# Side-chain replacements in a minibinder against a pentapeptide repeat protein

The target is a pentapeptide repeat-containing protein from Anaerolineae, possibly a single domain of it.

Target sequence: MTVDEFLDKYYEGENNFEGVDLSGQNLEGLRLTDLNFSGANFAGANLEGAFLEGANLTNANLSGANLRGAELDRTNLTGANTAGANFDGAFFSSTIMPDGSVK

Its site combines a helical patch (Asp4, Leu7, Asp8, Tyr11) with loops bearing acidic residues (Glu28, Glu48, Glu53, Glu71, Asp73), arginines (Arg31, Arg68) and aromatic rings (Phe51, Phe91).

The starting design is a helical minibinder of 69 residues: MSKDEEVLEWAIEEFEENGRAPVLDKVMEKAREVYGPGAGTEEWFEAVAHKALKGLSESESFIKPRRPR

Modelled complex:
Amino acid sequence: MTVDEFLDKYYEGENNFEGVDLSGQNLEGLRLTDLNFSGANFAGANLEGAFLEGANLTNANLSGANLRGAELDRTNLTGANTAGANFDGAFFSSTIMPDGSVK
Amino acid sequence: MSKDEEVLEWAIEEFEENGRAPVLDKVMEKAREVYGPGAGTEEWFEAVAHKALKGLSESESFIKPRRPR
């Protein structure tokens, strides 16, 4: 799925993107608040500055993703693959980490 | 309007125009423009920028976003 196709569905009112493949896509600075991305593929995606407050990223693939400066308040990362992901400057608050701990 | 509000309003306008929030470094650049580059340390400007981005996330435009096209 391209980022443009994702945005079309999102603005049509879709909130469930379970299992979506957005690998390598540029999602910089997007409002992704409260969306369901369980099992989604974000491998190598640019999520710099993305707003992921309340998003469900359980079991998502974030390998190699750029999350520099991302807002992760109340984000659920349980079981997510974050190998090689960049979290520099990301904002954690009540964030469920991949191992289930809360930050 | 205060300088904090000026940075916040700029970030809101950027989001409304582009459908994407400005990244942290761009908000810091705007903050240096608004406050003057000597107003604080790099960390101080980072805090200003984060405050603006947090304010954006709580704004009406962000909660009920317009289509970016």

Each step makes replacements in the template, the best binder so far, and is judged against it. All structures and binding outcomes described here are computed, not measured.

## 1. Arg66→Tyr

Owing to Arg66→Tyr, the complex is predicted neither to strengthen nor to weaken. The arginine, in the binder's tail, only grazes target Tyr11, and tyrosine finds no steady partner, so little appears to be at stake. The template stands.

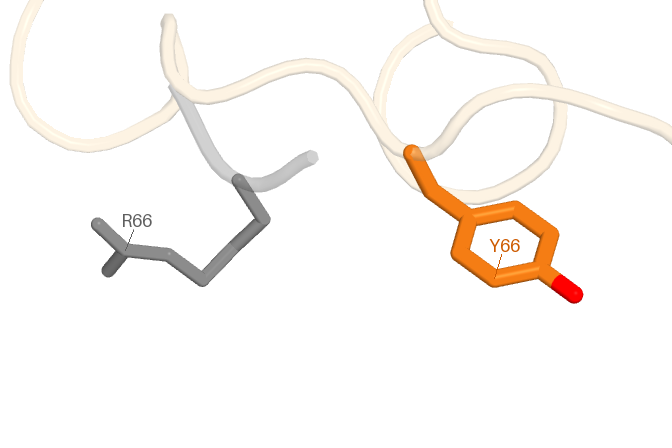
Arg66→Tyr, with the old binder overlaid on the new pose, the old side chain gray, the new one orange, and no target residue (otherwise blue) near enough to draw. Here and below, any dashes link polar atoms that lie close in one sampled model; the text follows the consensus of the predictions, so the two can differ.

## 2. Phe62→Tyr

All told, the Phe62→Tyr variant is predicted to bind much as before. Both rings lie against target Arg31 and Phe51, and the loop's backbone hydrogen bond to Arg31 persists. The added hydroxyl bonds to target Thr33, perhaps merely exchanging water for another partner. Phenylalanine stays.

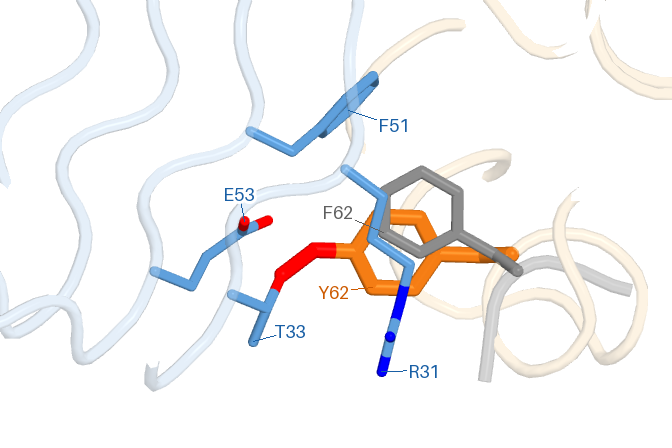
Phe62→Tyr with target Arg31, Thr33, Phe51 and Glu53.

## 3. Glu14→Tyr

Following Glu14→Tyr, the complex shows improved predicted binding. Neither side chain at this first-helix position steadily touches the target, so contacts offer no explanation, although shedding negative charge may suit an acidic site. The variant becomes the template.

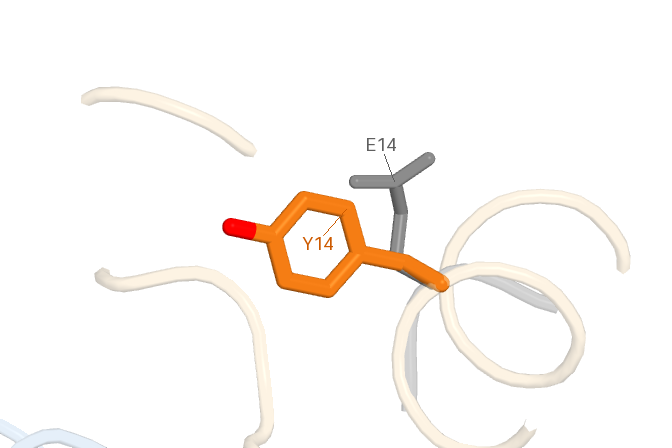
Glu14→Tyr, with no target residue near enough to draw.

## 4. Glu6→Arg + Glu46→Lys

As a result of Glu6→Arg + Glu46→Lys, predicted affinity rises. Position 6 remains out of contact in the first helix. In the third, Lys46 brushes target Gly89 where glutamate had no partner, and binder Leu24 now meets target Phe91. The charge reversals may complement the acidic target, but their contributions cannot be separated. Both are carried forward.

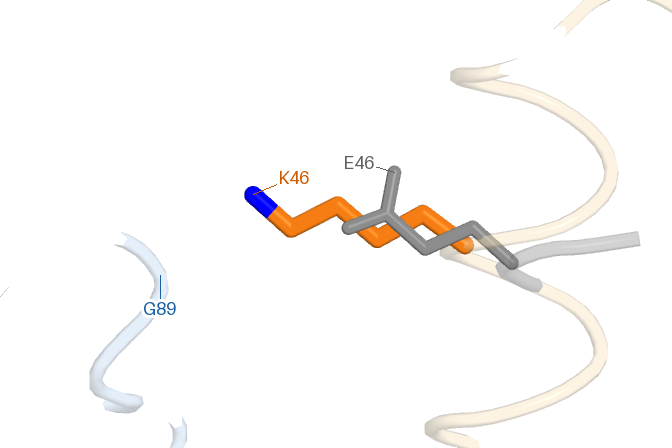
Glu46→Lys with target Gly89.

## 5. Lys46→Arg

Owing to Lys46→Arg, the modelled complex stays about as strong as before. Either long, positive side chain just reaches target Gly89, which suggests that they are interchangeable here. Lysine is retained.

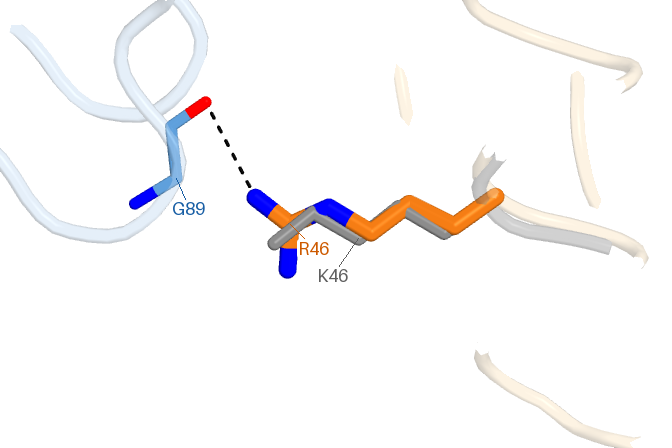
Lys46→Arg with target Gly89.

## 6. Leu56→Trp + Arg66→Lys

All told, the Leu56→Trp + Arg66→Lys variant is predicted to bind far more weakly. In the third helix, tryptophan presses on target Phe51, which leucine only skims. Lys66 gains a backbone hydrogen bond to target Tyr11, and binder Lys54 pairs with target Asp73. However, binder Arg20 and Arg67 lose their packing against target Gly29 and Asp8, respectively. The bulky ring may disturb the fit, and the pair is discarded.

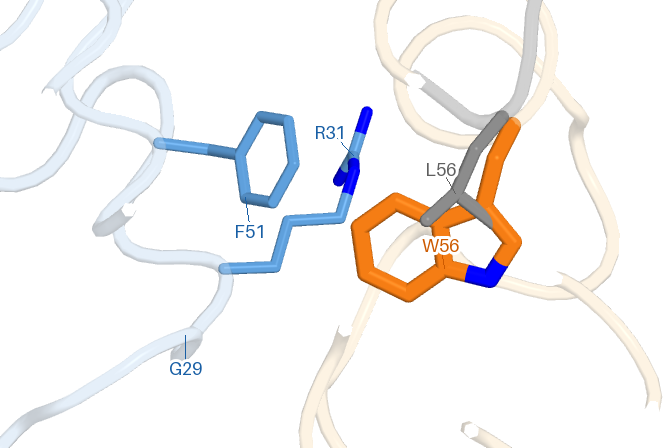
Leu56→Trp with target Gly29, Arg31 and Phe51.

## 7. Val23→Trp

Following Val23→Trp, the complex shows severely impaired predicted binding. Both side chains at this loop position rest against target Glu28 and Glu48, so the partners alone do not explain the loss. Tryptophan is plausibly too large for the space, and valine remains.

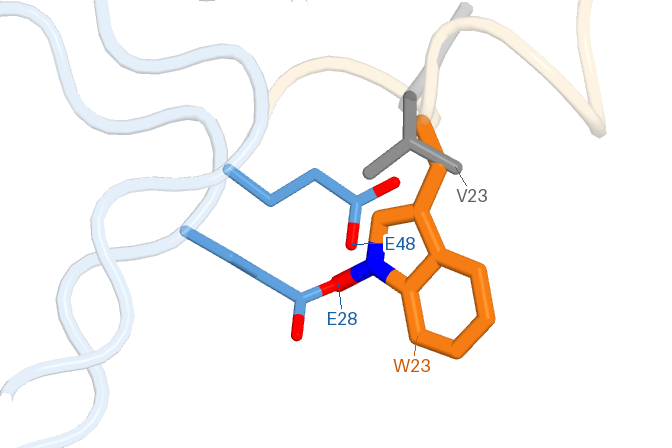
Val23→Trp with target Glu28 and Glu48.

## 8. Ser57→Ala

As a result of Ser57→Ala, predicted affinity is neither gained nor lost. Alanine sits against target Phe51 just as serine does, implying that this third-helix position can do without a hydroxyl. The template is unchanged.

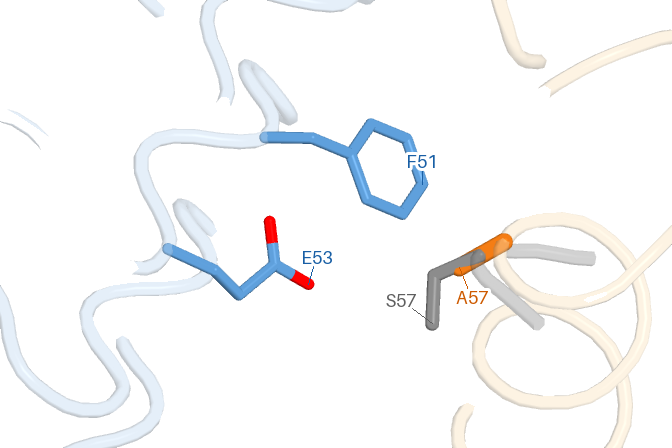
Ser57→Ala with target Phe51 and Glu53.

## 9. Leu56→Ile + Arg66→Glu

Owing to Leu56→Ile + Arg66→Glu, the predicted complex weakens. Isoleucine engages target Phe51 more fully, while Glu66 still only grazes target Tyr11. Binder Phe15 and Phe62 gain contact with target Arg31 and Thr33, respectively, but binder Leu53 and Ser57 leave Phe51, and Ala21 stops packing against target Gly29. Either altered packing or the added negative charge could be responsible. Neither replacement is kept.

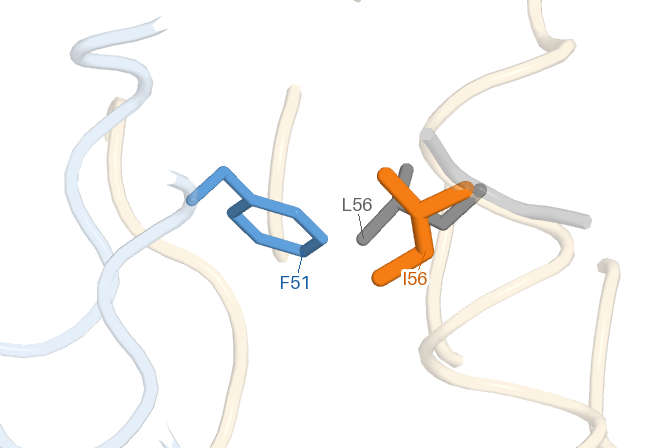
Leu56→Ile with target Phe51.

## 10. Leu53→Ile + Leu56→Tyr

All told, the Leu53→Ile + Leu56→Tyr variant is expected to bind much more weakly. Ile53 keeps leucine's contact with target Phe51 and adds target Glu71, Tyr56 leans on Phe51, and binder Lys54 forms a salt bridge with target Glu53. These gains do not explain the decline. Closer contact from position 56 has accompanied each loss involving it, hinting at crowding, though never in isolation. Both leucines stay.

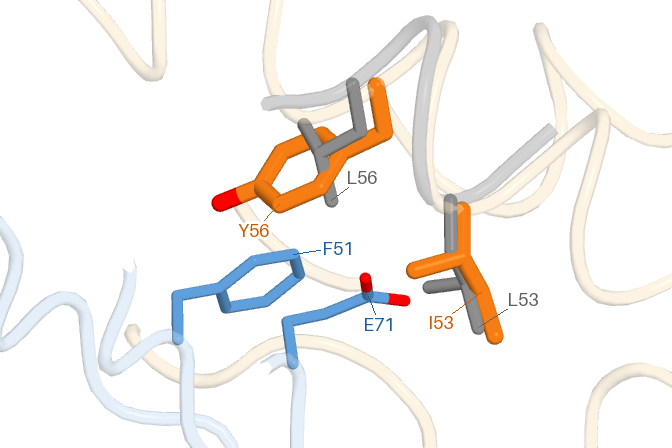
Leu53→Ile + Leu56→Tyr with target Phe51 and Glu71.

## 11. Arg20→Glu + Phe62→Trp

Following Arg20→Glu + Phe62→Trp, predicted binding is greatly impaired, and the binder cannot be placed reliably. In the template, loop residue Arg20 hydrogen-bonds to the backbone of target Asn26 and Glu28, a donor role that a glutamate side chain cannot fill. Tryptophan might also overfill the space by target Arg31 and Phe51. The variant is set aside.

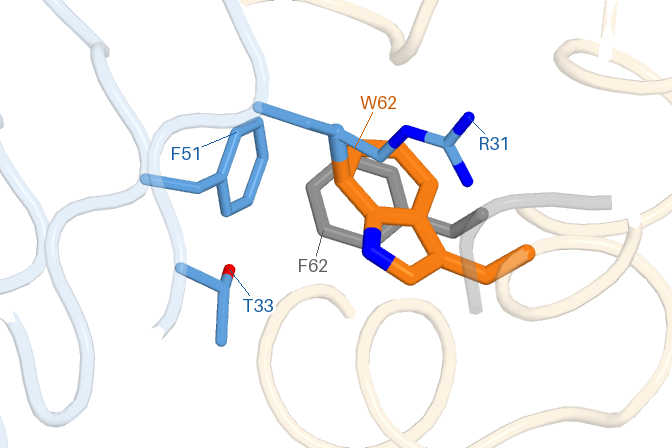
Phe62→Trp with target Arg31, Thr33 and Phe51.

## 12. Lys3→Leu + Ile63→Lys

As a result of Lys3→Leu + Ile63→Lys, predicted affinity increases. Position 3 stays clear of the target, and loop position 63 still only brushes target Arg31. Elsewhere, binder Lys54 pairs with target Glu53 and binder Arg67 bonds to the backbone of target Asp4, while Arg20 and Arg67 give up packing against target Leu30 and Tyr11, respectively. The benefit seems indirect, and both replacements enter the template.

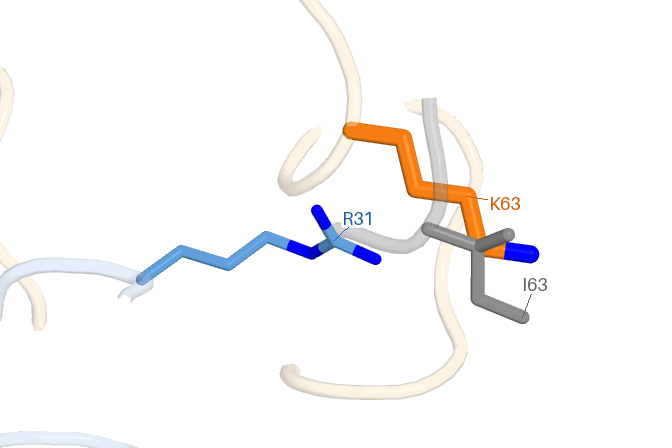
Ile63→Lys with target Arg31.

## 13. Leu24→Met + Pro65→Ser

Owing to Leu24→Met + Pro65→Ser, the modelled complex weakens markedly. Methionine preserves the second helix's contact with target Phe91, but serine gives up proline's seat on target Tyr11, only skimming target Tyr10 and Arg31. Binder Arg66 reaches target Tyr10 and Asn15, while Arg67 loses its bond to target Asp4 and Lys46 leaves target Gly89 and Phe91. Proline's rigidity may position the tail, though methionine could share the blame. The template stands.

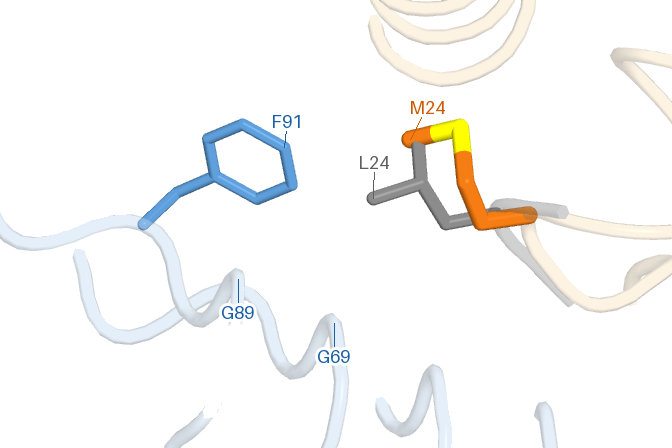
Leu24→Met with target Gly69, Gly89 and Phe91.

## 14. Val23→Ala

All told, the Val23→Ala variant is predicted to bind more weakly. Alanine still meets target Glu48 but no longer reaches target Glu28. Given the tryptophan result, this position seems to need an intermediate size, and valine is kept.

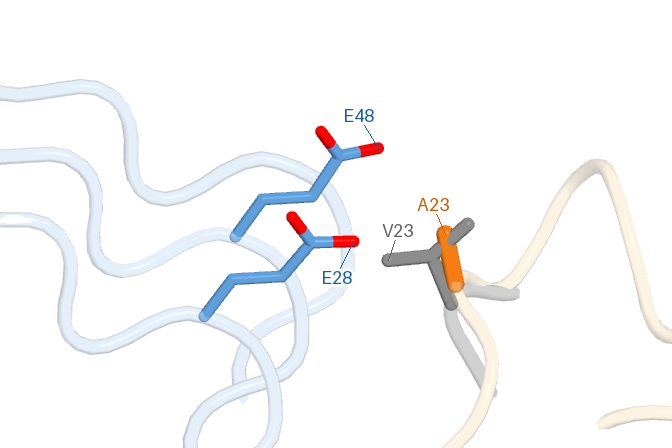
Val23→Ala with target Glu28 and Glu48.

## 15. Ala21→Asp + Asp25→Glu

Following Ala21→Asp + Asp25→Glu, predicted binding falls steeply, and no trustworthy pose emerges. In the template, loop residue Ala21 shares a backbone hydrogen bond with target Gly29 and nestles against target Phe51, probably a poor place for a charge. Glutamate could also misalign the salt bridge between binder Asp25 and target Arg68. Both are dropped.

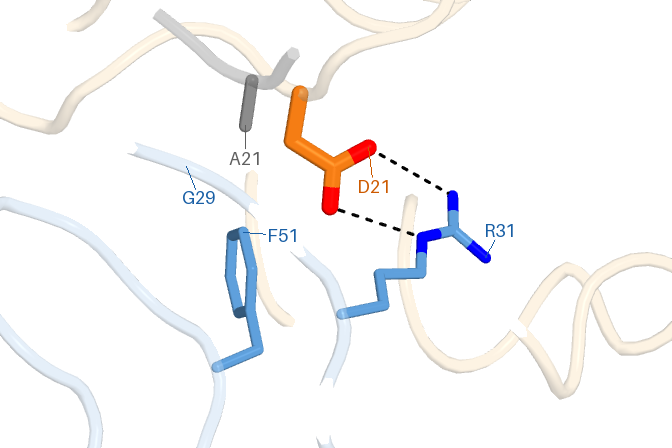
Ala21→Asp with target Gly29, Arg31 and Phe51.

## 16. Arg20→Ser + Arg66→Lys

As a result of Arg20→Ser + Arg66→Lys, much predicted affinity is lost. Serine touches target Gly29 but lacks arginine's hydrogen bonds to the backbone of target Asn26 and Glu28. Lys66 loses the backbone bond that Arg66 now makes with target Tyr11. Either loss could matter, and both arginines remain.

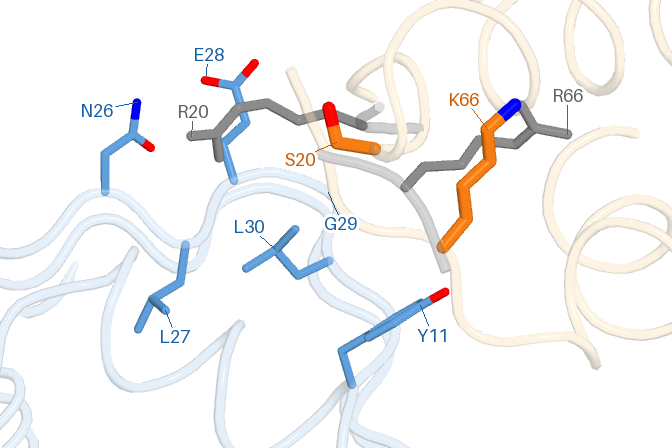
Arg20→Ser + Arg66→Lys with target Tyr11 and the stretch from Asn26 to Leu30.

## 17. Val23→Ile

Owing to Val23→Ile, the complex is expected to hold about as well as before. Isoleucine spans target Glu28 and Glu48 as valine does, consistent with a preference for a medium, branched side chain. The bridge from binder Lys54 to target Glu53 lapses without evident cost. Valine stays.

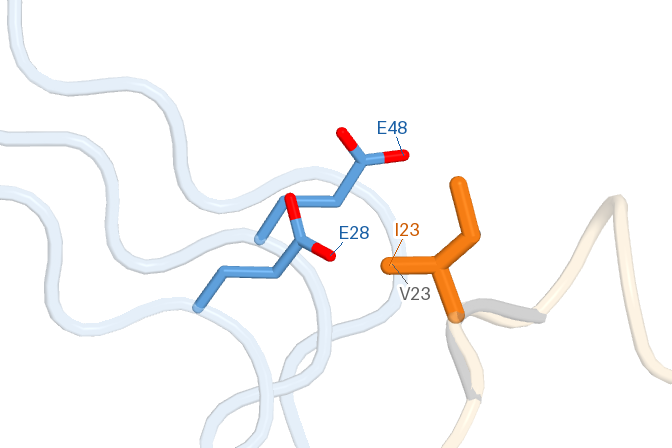
Val23→Ile with target Glu28 and Glu48.

## 18. Asp25→Thr + Lys46→Tyr

All told, the Asp25→Thr + Lys46→Tyr variant is predicted to bind more weakly. Neutral threonine forfeits the salt bridge to target Arg68. Tyrosine keeps lysine's contact with target Phe91 and hydrogen-bonds to the backbone of target Gly89, while binder Arg67 trades its bond to target Asp4 for packing against target Tyr11. The lost bridge is a plausible but unproven cause, and the template is retained.

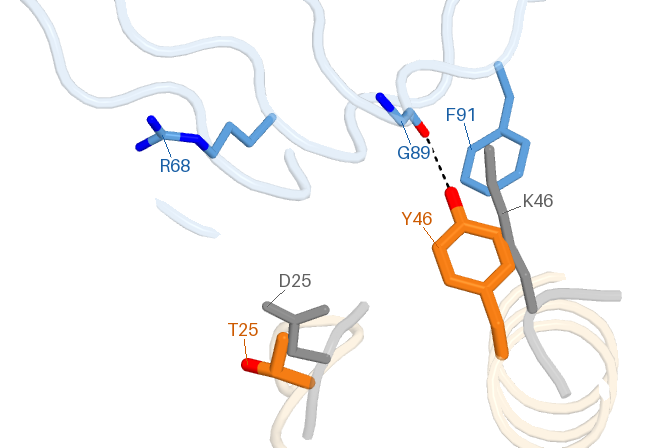
Lys46→Tyr + Asp25→Thr with target Arg68, Gly89 and Phe91.

## The resulting design and the target's preferences

The best design comes from step 12 and carries Lys3→Leu + Glu6→Arg + Glu14→Tyr + Glu46→Lys + Ile63→Lys. It is predicted to bind far better than the starting design, with a confidently modelled interface.

Final sequence: MSLDERVLEWAIEYFEENGRAPVLDKVMEKAREVYGPGAGTEEWFKAVAHKALKGLSESESFKKPRRPR

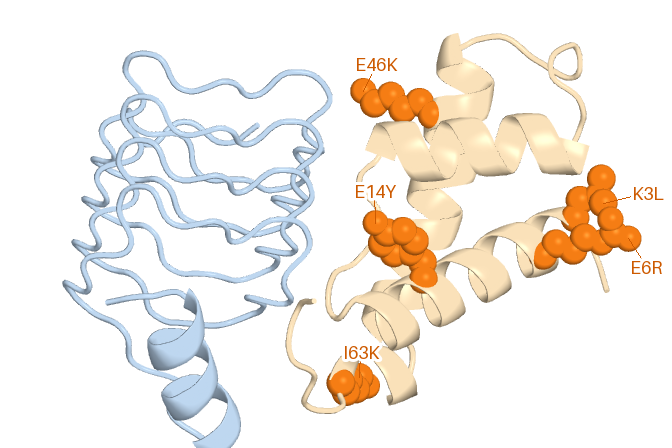
The whole final complex, with the target pale blue, the binder pale orange and side chains that differ from the start as orange spheres.

The predictions favor keeping binder Arg20 as a long hydrogen-bond donor to the target backbone, a small Ala21 against target Gly29, and valine or isoleucine at 23. Target Phe51 is covered by binder Leu53, serine or alanine at 57, and phenylalanine or tyrosine at 62. Target Phe91 accommodates binder Leu24, His50 and a long, positive residue at 46. Binder Asp25 complements target Arg68, His50 bonds to target Glu71, and the tail grips the helical patch through Pro65 on target Tyr11 and Arg67 on target Asp8.

The predictions also favor less negative charge around this conserved core, and disfavor very large or very small residues at binder position 23. On the weaker evidence of paired replacements, they argue against acids at 20 or 21, shortening Arg20, neutralizing Asp25, removing Pro65, and crowding target Phe51 from position 56.